Researcher: The target is bacterial D-aminoacyl-tRNA deacylase: MRALLQRVQGASVAIQGDTIASIGPGLLVFLGIKKGDTDDHVQYLAKKVLQCRLFVSDNQKMGQDIRQVGGEILVVSQFTLYGNCRKGNRPSFDDAAPPQQAEDLYRHFLSQLKGAYDRVQAGKFAANMQVSLTNDGPVTLLLEHP

The starting minibinder is: GLRIYEFRIPATATLDELKEMLRRLDEEADDEDDEYNQIAKFALLQQIAMKMNGSDTAQIINNEFVVDDN

Modelled complex:
């Protein structure tokens, strides 16, 4: 299971021009779910997203997490950022979980975050989404578990 | 265990340097480093899109960064 974290000044999701979720300063989280991912992977990775020390206080203190700074989280399901103009015969998504399994684990991931923190929004699973972001930094991490 | 991947882009990188970094990443990609390649590509494509659009804001549609053709 992978979570790509982007520190943002703001982010939003729109579907057919309608904004369905929007956050201020915080984290944009792209969640990728692969074959063989479990509920235990969800629980572990959700906890690690909340514990990542990506924020600096106004007094230049290092190593604050999203909850300590009162930031917002926007979760977007299973996203790959590959633009490849040189398309080989390489299958880029062979390790992706089946859609129903991916949706169940995505919903569980959201439930884990919302159970621990109230400033959590999400896109719509498997929708054609327009994701907009203004980076903060940039600070970009990829978390993988296992 | 948790694996954490970070890709750093020089603050002074030009658009041409970013495009060259992306080109080299695509040519030198190894399946063993798929996670590193994924974050590096995300970071590079984001910065390229922002520089091409002259904006601090990036937009993603269908898993692709939008570049203004106008």
């Amino acid at each position: 299971m992978r979570a790509l974290l982007q520190r943002v000044q703001g982010a939003s999701v729109a579907i057919q021009g309608d904004t369905i979720a929007s956050i201020g300063p915080g984290l944009l989280v792209f969640l990728g779910i692969k074959k063989g991912d479990t509920d235990d992977h969800v629980q572990y990775l959700a906890k690690k997203v909340l514990q990542c020390r990506l924020f600096v206080s106004d007094n230049q203190k290092m190593g604050q997490d999203i909850r300590q700074v009162g930031g917002e989280i926007l979760v977007v399901s299973q996203f790959t950022l590959y633009g490849n103009c040189r398309k080989g015969n390489r299958p880029s998504f062979d390790d992706a979980a089946p859609p129903q399994q991916a949706e169940d684990l995505y919903r569980h991931f959201l439930s884990q975050l919302k159970g621990a923190y109230d400033r959590v929004q999400a896109g719509k699973f498997a929708a054609n989404m327009q994701v907009s972001l203004t980076n903060d930094g940039p600070v970009t991490l990829l978390l993988e578990h296992p | 265990g948790l694996r954490i991947y970070e890709f750093r882009i020089p603050a002074t990188a030009t658009l041409d340097e970013l495009k060259e970094m992306l080109r080299r990443l695509d040519e030198e990609a190894d399946d063993e480093d798929d996670e590193y390649n994924q974050i590096a590509k995300f970071a590079l494509l984001q910065q390229i899109a922002m520089k091409m659009n002259g904006s601090d804001t990036a937009q993603i549609i269908n898993n692709e960064f939008v570049v203004d053709d106008n």

Modeller: Every structure and every effect on binding here is computed rather than measured.

Researcher: What would you expect from Phe42Val with Thr57Ile in the binder?

Modeller: Weaker binding, likely. In the starting design, our reference, helical Phe42 rests against target Leu4, Phe30 and Thr140, and Thr57 hydrogen-bonds to target Thr134. Valine is much smaller and isoleucine lacks the hydroxyl, so either could matter, but the variant cannot be placed reliably.

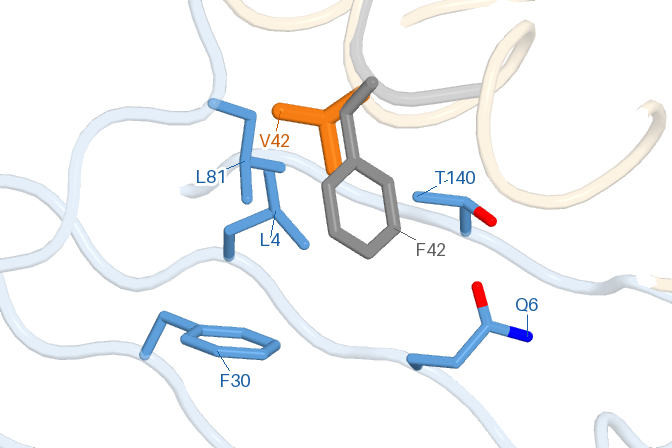
Phe42Val overlaid on the reference pose near target Leu4, Phe30 and Thr140, with the old side chain gray, the new orange and target residues blue. Only one of the repeated predictions is pictured each time, with dashes for its possible hydrogen bonds; some don't hold up in repeat predictions, and the text doesn't count them.

Researcher: Does Asn62Met raise binding?

Modeller: No, it is predicted to lower it. This loop asparagine only grazes target Asn128 and Met129. The variant's pose is uncertain, and such light contacts don't explain the loss.

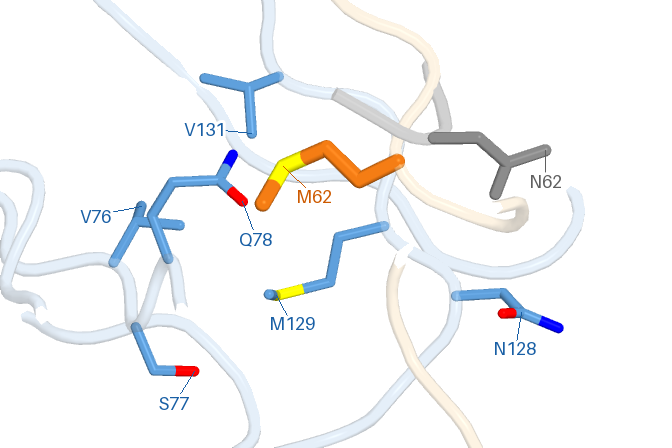
Asn62Met near target Asn128 and Met129.

Researcher: Would Ala58Gln hurt how the binder sticks?

Modeller: Yes, it's predicted to hurt badly. Ala58, in the binder's second strand, pairs backbones with target Leu133 and nestles against it. No dependable pose emerges with glutamine, perhaps because a long polar side chain doesn't fit there.

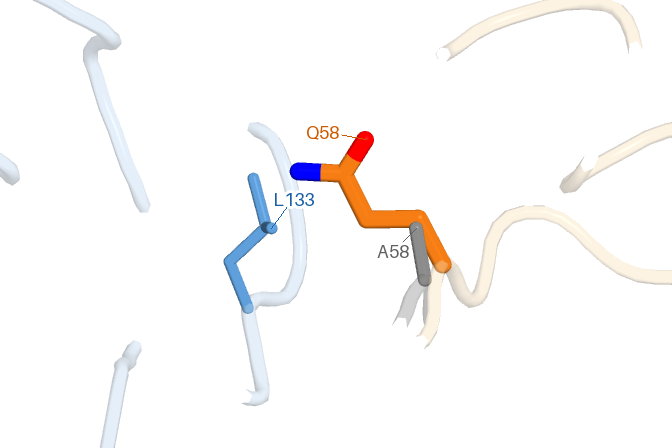
Ala58Gln overlaid on the reference pose beside target Leu133.

Researcher: Is Arg3Lys with Ala58His expected to enhance or reduce affinity?

Modeller: To reduce it sharply, with no trustworthy pose. Arg3, in the first strand, pairs backbones with target Glu144, which lysine could also do. Crowding at position 58 is therefore my suspicion, though the substitutions aren't separated.

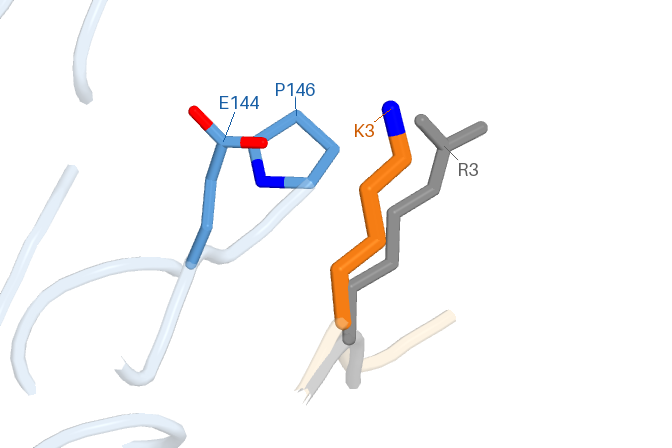
Arg3Lys near target Glu144 and Pro146.

Researcher: What should Leu45Ile with Asn63Gln do?

Modeller: Expect much weaker binding. The binder's helical Leu45 has no lasting target contact, while loop Asn63 lies against target Phe79 and Thr80. Branching near the backbone could strain the helix, or glutamine could be too long. The unresolved pose cannot tell us.

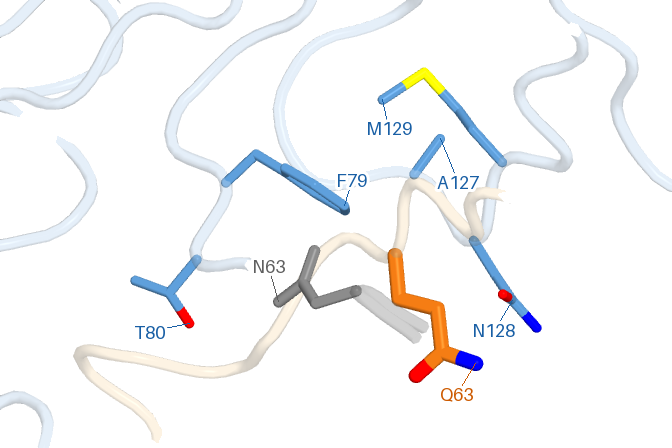
Asn63Gln overlaid on the reference pose near target Phe79 and Thr80.

Researcher: Does Tyr5His strengthen binding?

Modeller: No, the prediction is weaker binding. Tyr5 pairs its strand backbone with target Leu142 and covers that leucine. Histidine's smaller, more polar ring may cover it poorly, although its placement is uncertain.

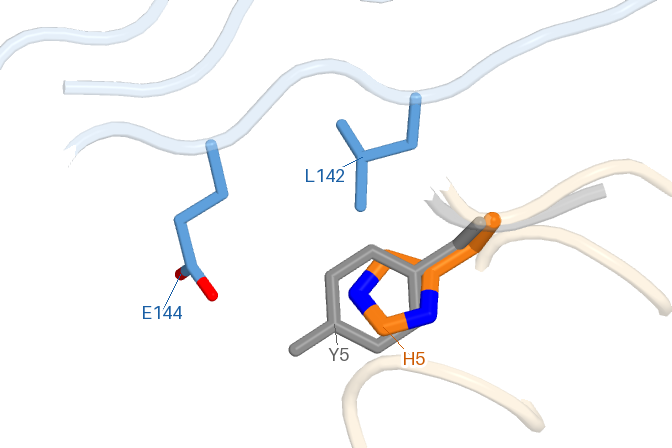
Tyr5His near target Leu142 and Glu144.

Researcher: Would Asn63His hurt?

Modeller: Yes, it's predicted to. The variant has no convincing pose. Asparagine's spot against target Phe79 and Thr80 may not accommodate a larger side chain.

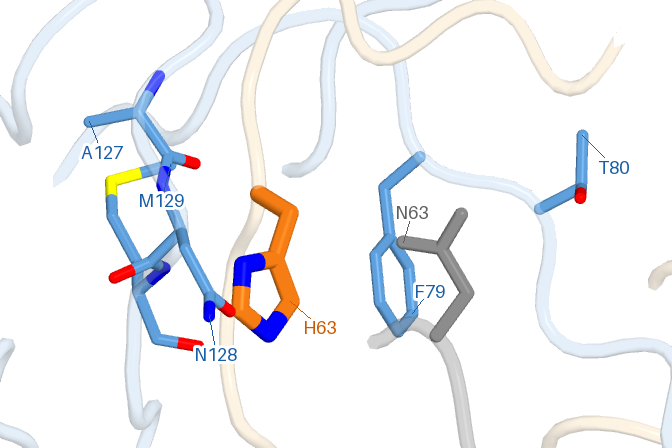
Asn63His overlaid on the reference pose near target Phe79 and Thr80.

Researcher: Is Glu35Pro likely to enhance or reduce affinity?

Modeller: It's expected to enhance it greatly, and becomes the reference. Glu35, in the binder's second helix, forms a salt bridge with target Arg2 and touches Leu142, but also sits near the like-charged Glu144. Proline keeps only the packing against Arg2. Binder Asp33 gains a backbone hydrogen bond to that arginine, Glu32 bonds to target Asn84, and Ile4 reaches target Leu141, though Ile60 leaves target Leu133. Less repulsion and a stiffer backbone may outweigh the lost salt bridge.

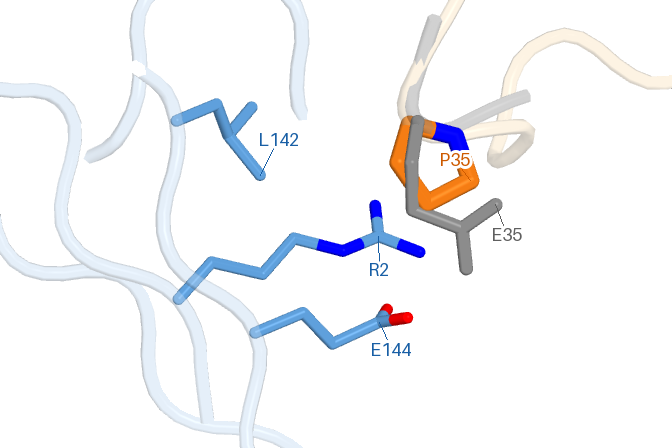
Glu35Pro near target Arg2, Leu142 and Glu144.

Researcher: What would you expect from Asp56Asn with Gln59Lys?

Modeller: Stronger binding, probably, so both carry forward. Loop residue 56 keeps its backbone pairing with target Asn135, and asparagine, which unlike aspartate has a side-chain donor, adds a hydrogen bond to that backbone. Binder Gln46 also bonds to Asn135. On the strand, Lys59 gives up glutamine's bond to target Gln130 and most contact with Ser132. Neither substitution can be credited alone.

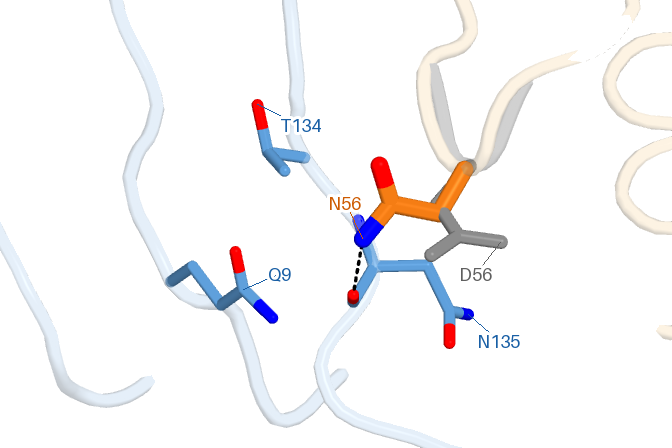
Asp56Asn near target Thr134 and Asn135.

Researcher: Does Glu32Ala with Asn56Arg raise binding?

Modeller: No, predicted binding is about flat, and the reference stays. Loop residue 32 only brushes the target around Asn84 in either form. Arg56 retains both kinds of hydrogen bond to target Asn135 and adds packing, with no evident net benefit.

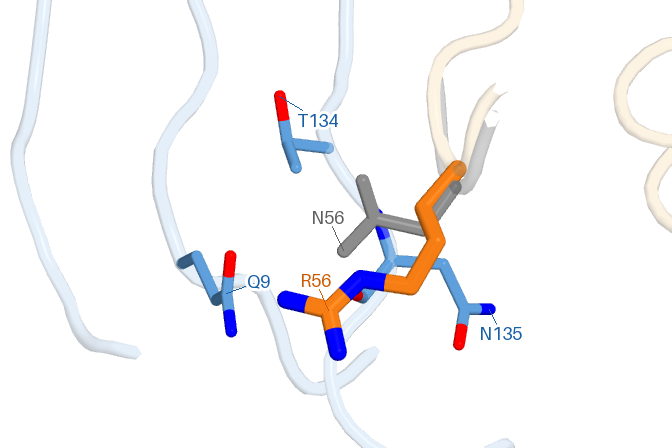
Asn56Arg near target Thr134 and Asn135.

Researcher: Would Tyr5Gln hurt?

Modeller: Yes, severely, by prediction. The backbone pairing with target Leu142 survives, but the side-chain packing disappears. Together with the histidine result, this suggests that the leucine needs a broad, largely nonpolar cover.

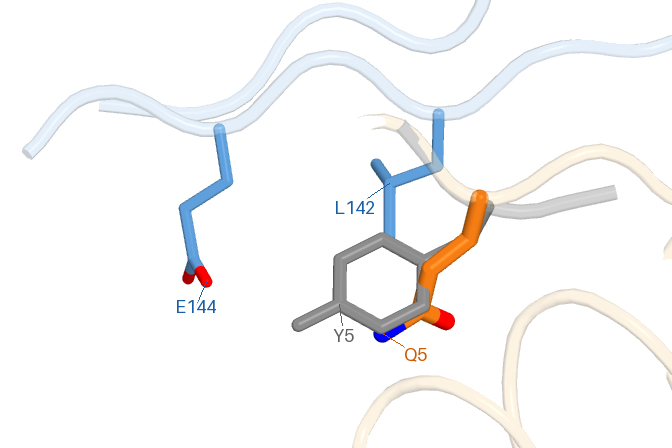
Tyr5Gln near target Leu142 and Glu144.

Researcher: Should Phe42Tyr with Glu64Ile enhance or reduce affinity?

Modeller: A large reduction is expected. Tyrosine still contacts target Leu4, Phe30 and Thr140 and adds a hydrogen bond to Gln6, while loop residue 64 makes no sustained contact either way. Binder Gly1 loses its bond to target His145, and Thr57 trades packing for a hydrogen bond at target Thr134. Burying a hydroxyl may be costly, but Ile64 could also be responsible.

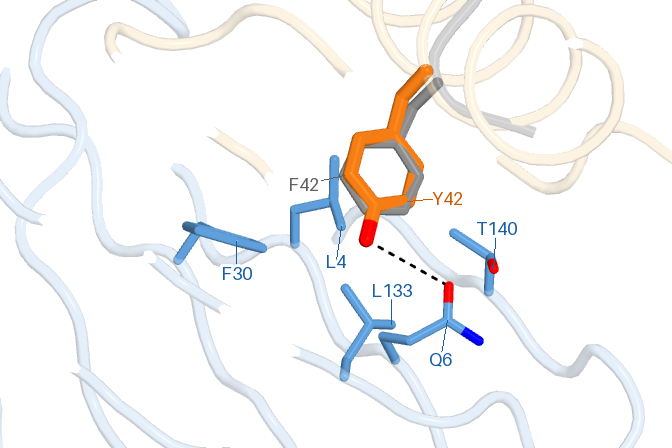
Phe42Tyr near target Leu4, Gln6, Phe30 and Thr140.

Researcher: What would Gln38Pro do?

Modeller: Expect far weaker binding. Helical Gln38 hydrogen-bonds to target Arg2 and the backbone of Leu81, and leans on that leucine. Proline loses both bonds and hardly reaches either residue, though binder Pro35 gains contact with target Glu144. It may also distort the helix.

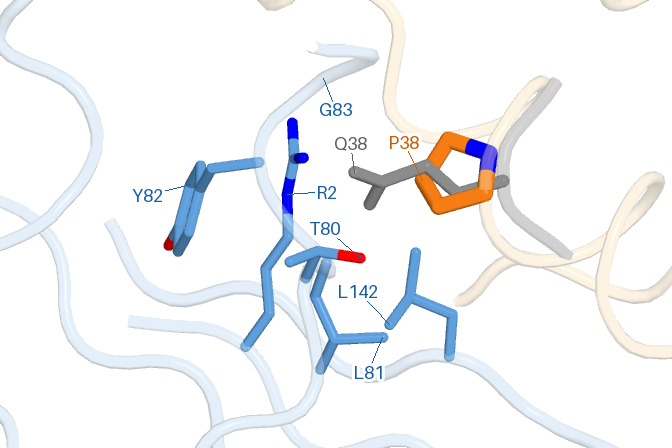
Gln38Pro near target Arg2 and Leu81.

Researcher: Does Arg3Tyr with Pro35Tyr improve binding?

Modeller: No, it lowers predicted binding greatly. Tyr3 keeps the backbone pairing with target Glu144 and contact with Pro146, but loses the salt bridge arginine now makes to Glu144. Tyr35 still touches target Arg2, yet binder Asp33 and Gln46 lose their bonds to target Arg2 and Asn135, respectively. Lost charge pairing and lost rigidity could both contribute.

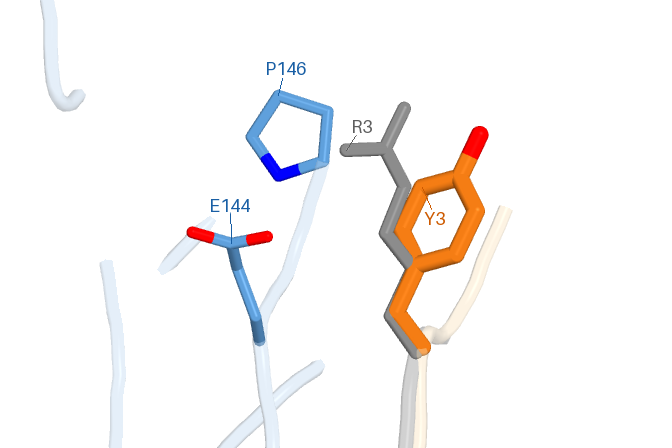
Arg3Tyr near target Glu144 and Pro146.

Researcher: Would Ile60Leu hurt?

Modeller: No, it should help, and it becomes the reference. This strand residue keeps its contact with target Phe30 and backbone pairing with Val131, and leucine now packs against Val131 too. Binder Asn62 settles against target Asn128 and pairs with Met129, while Ile61 and Asn63 release target Gln130 and Thr80. Branching farther from the backbone seems to fit this hydrophobic surface better.

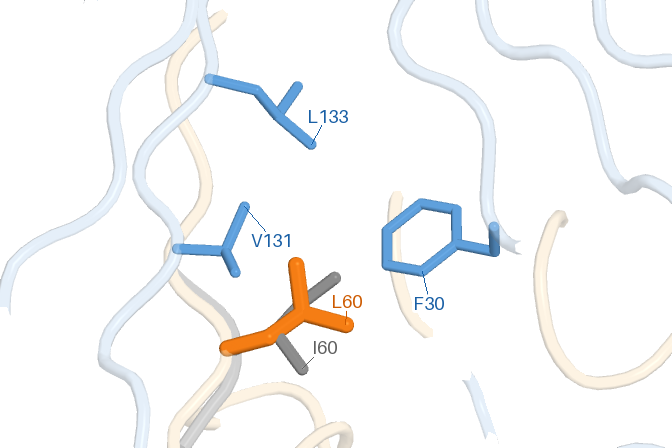
Ile60Leu near target Phe30, Val131 and Leu133.

Researcher: Is Leu2Lys expected to enhance or reduce affinity?

Modeller: To reduce it greatly. Leu2, in the binder's opening loop, lies against target Tyr44 and Lys48. Lysine keeps Tyr44 but moves from Lys48 toward His145, plausibly through charge repulsion. Contacts shift elsewhere too, and binder Gly1 loses its bond to target His145.

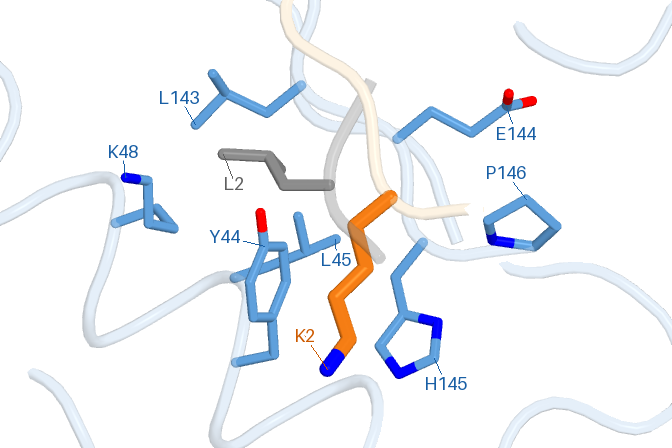
Leu2Lys near target Tyr44, Lys48 and His145.

Researcher: What would you expect from Phe42Gln?

Modeller: Much weaker binding, likely, and the pose becomes unreliable. A flexible amide is presumably a poor replacement for the ring against target Leu4, Phe30 and Thr140. This substitution comes alone, so it supports phenylalanine's importance directly.

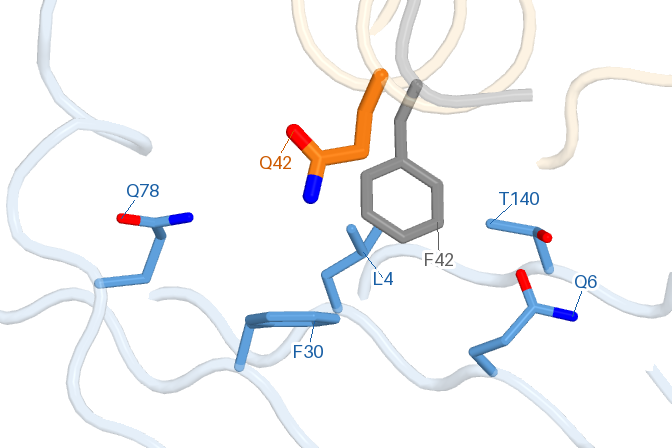
Phe42Gln near target Leu4, Phe30 and Thr140.

Researcher: Which design is best overall?

Modeller: The one carrying Glu35Pro, Asp56Asn, Gln59Lys and Ile60Leu. It has a confidently modelled interface and is predicted to bind far better than the start.

Its sequence is: GLRIYEFRIPATATLDELKEMLRRLDEEADDEDDPYNQIAKFALLQQIAMKMNGSNTAKLINNEFVVDDN

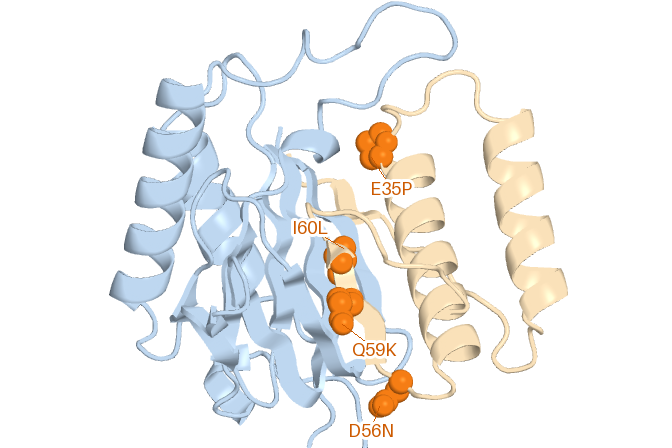
The final complex, with the target pale blue, the binder pale orange and the changed side chains as orange spheres.

Researcher: What does this target want from a binder?

Modeller: The predictions favor two binder strands pairing with target backbone, one at Leu142 and Glu144, the other along Met129 to Asn135, with a helix packed alongside.

For nonpolar contacts, they favor binder Leu2 against target Tyr44 and Lys48, Tyr5 over target Leu142, Phe42 on target Leu4 and Phe30, a small Ala58 beside target Leu133, and Leu60 against target Phe30 and Val131. For polar contacts, they favor binder Gln38 bonding to target Arg2 and Leu81, and probably Arg3 facing target Glu144 and a hydrogen-bond donor at 56. Proline suits position 35.

They argue against glutamate at binder position 35, lysine at 2, smaller polar residues at 5 or 42, proline at 38, and bulkier side chains at 58 or 63.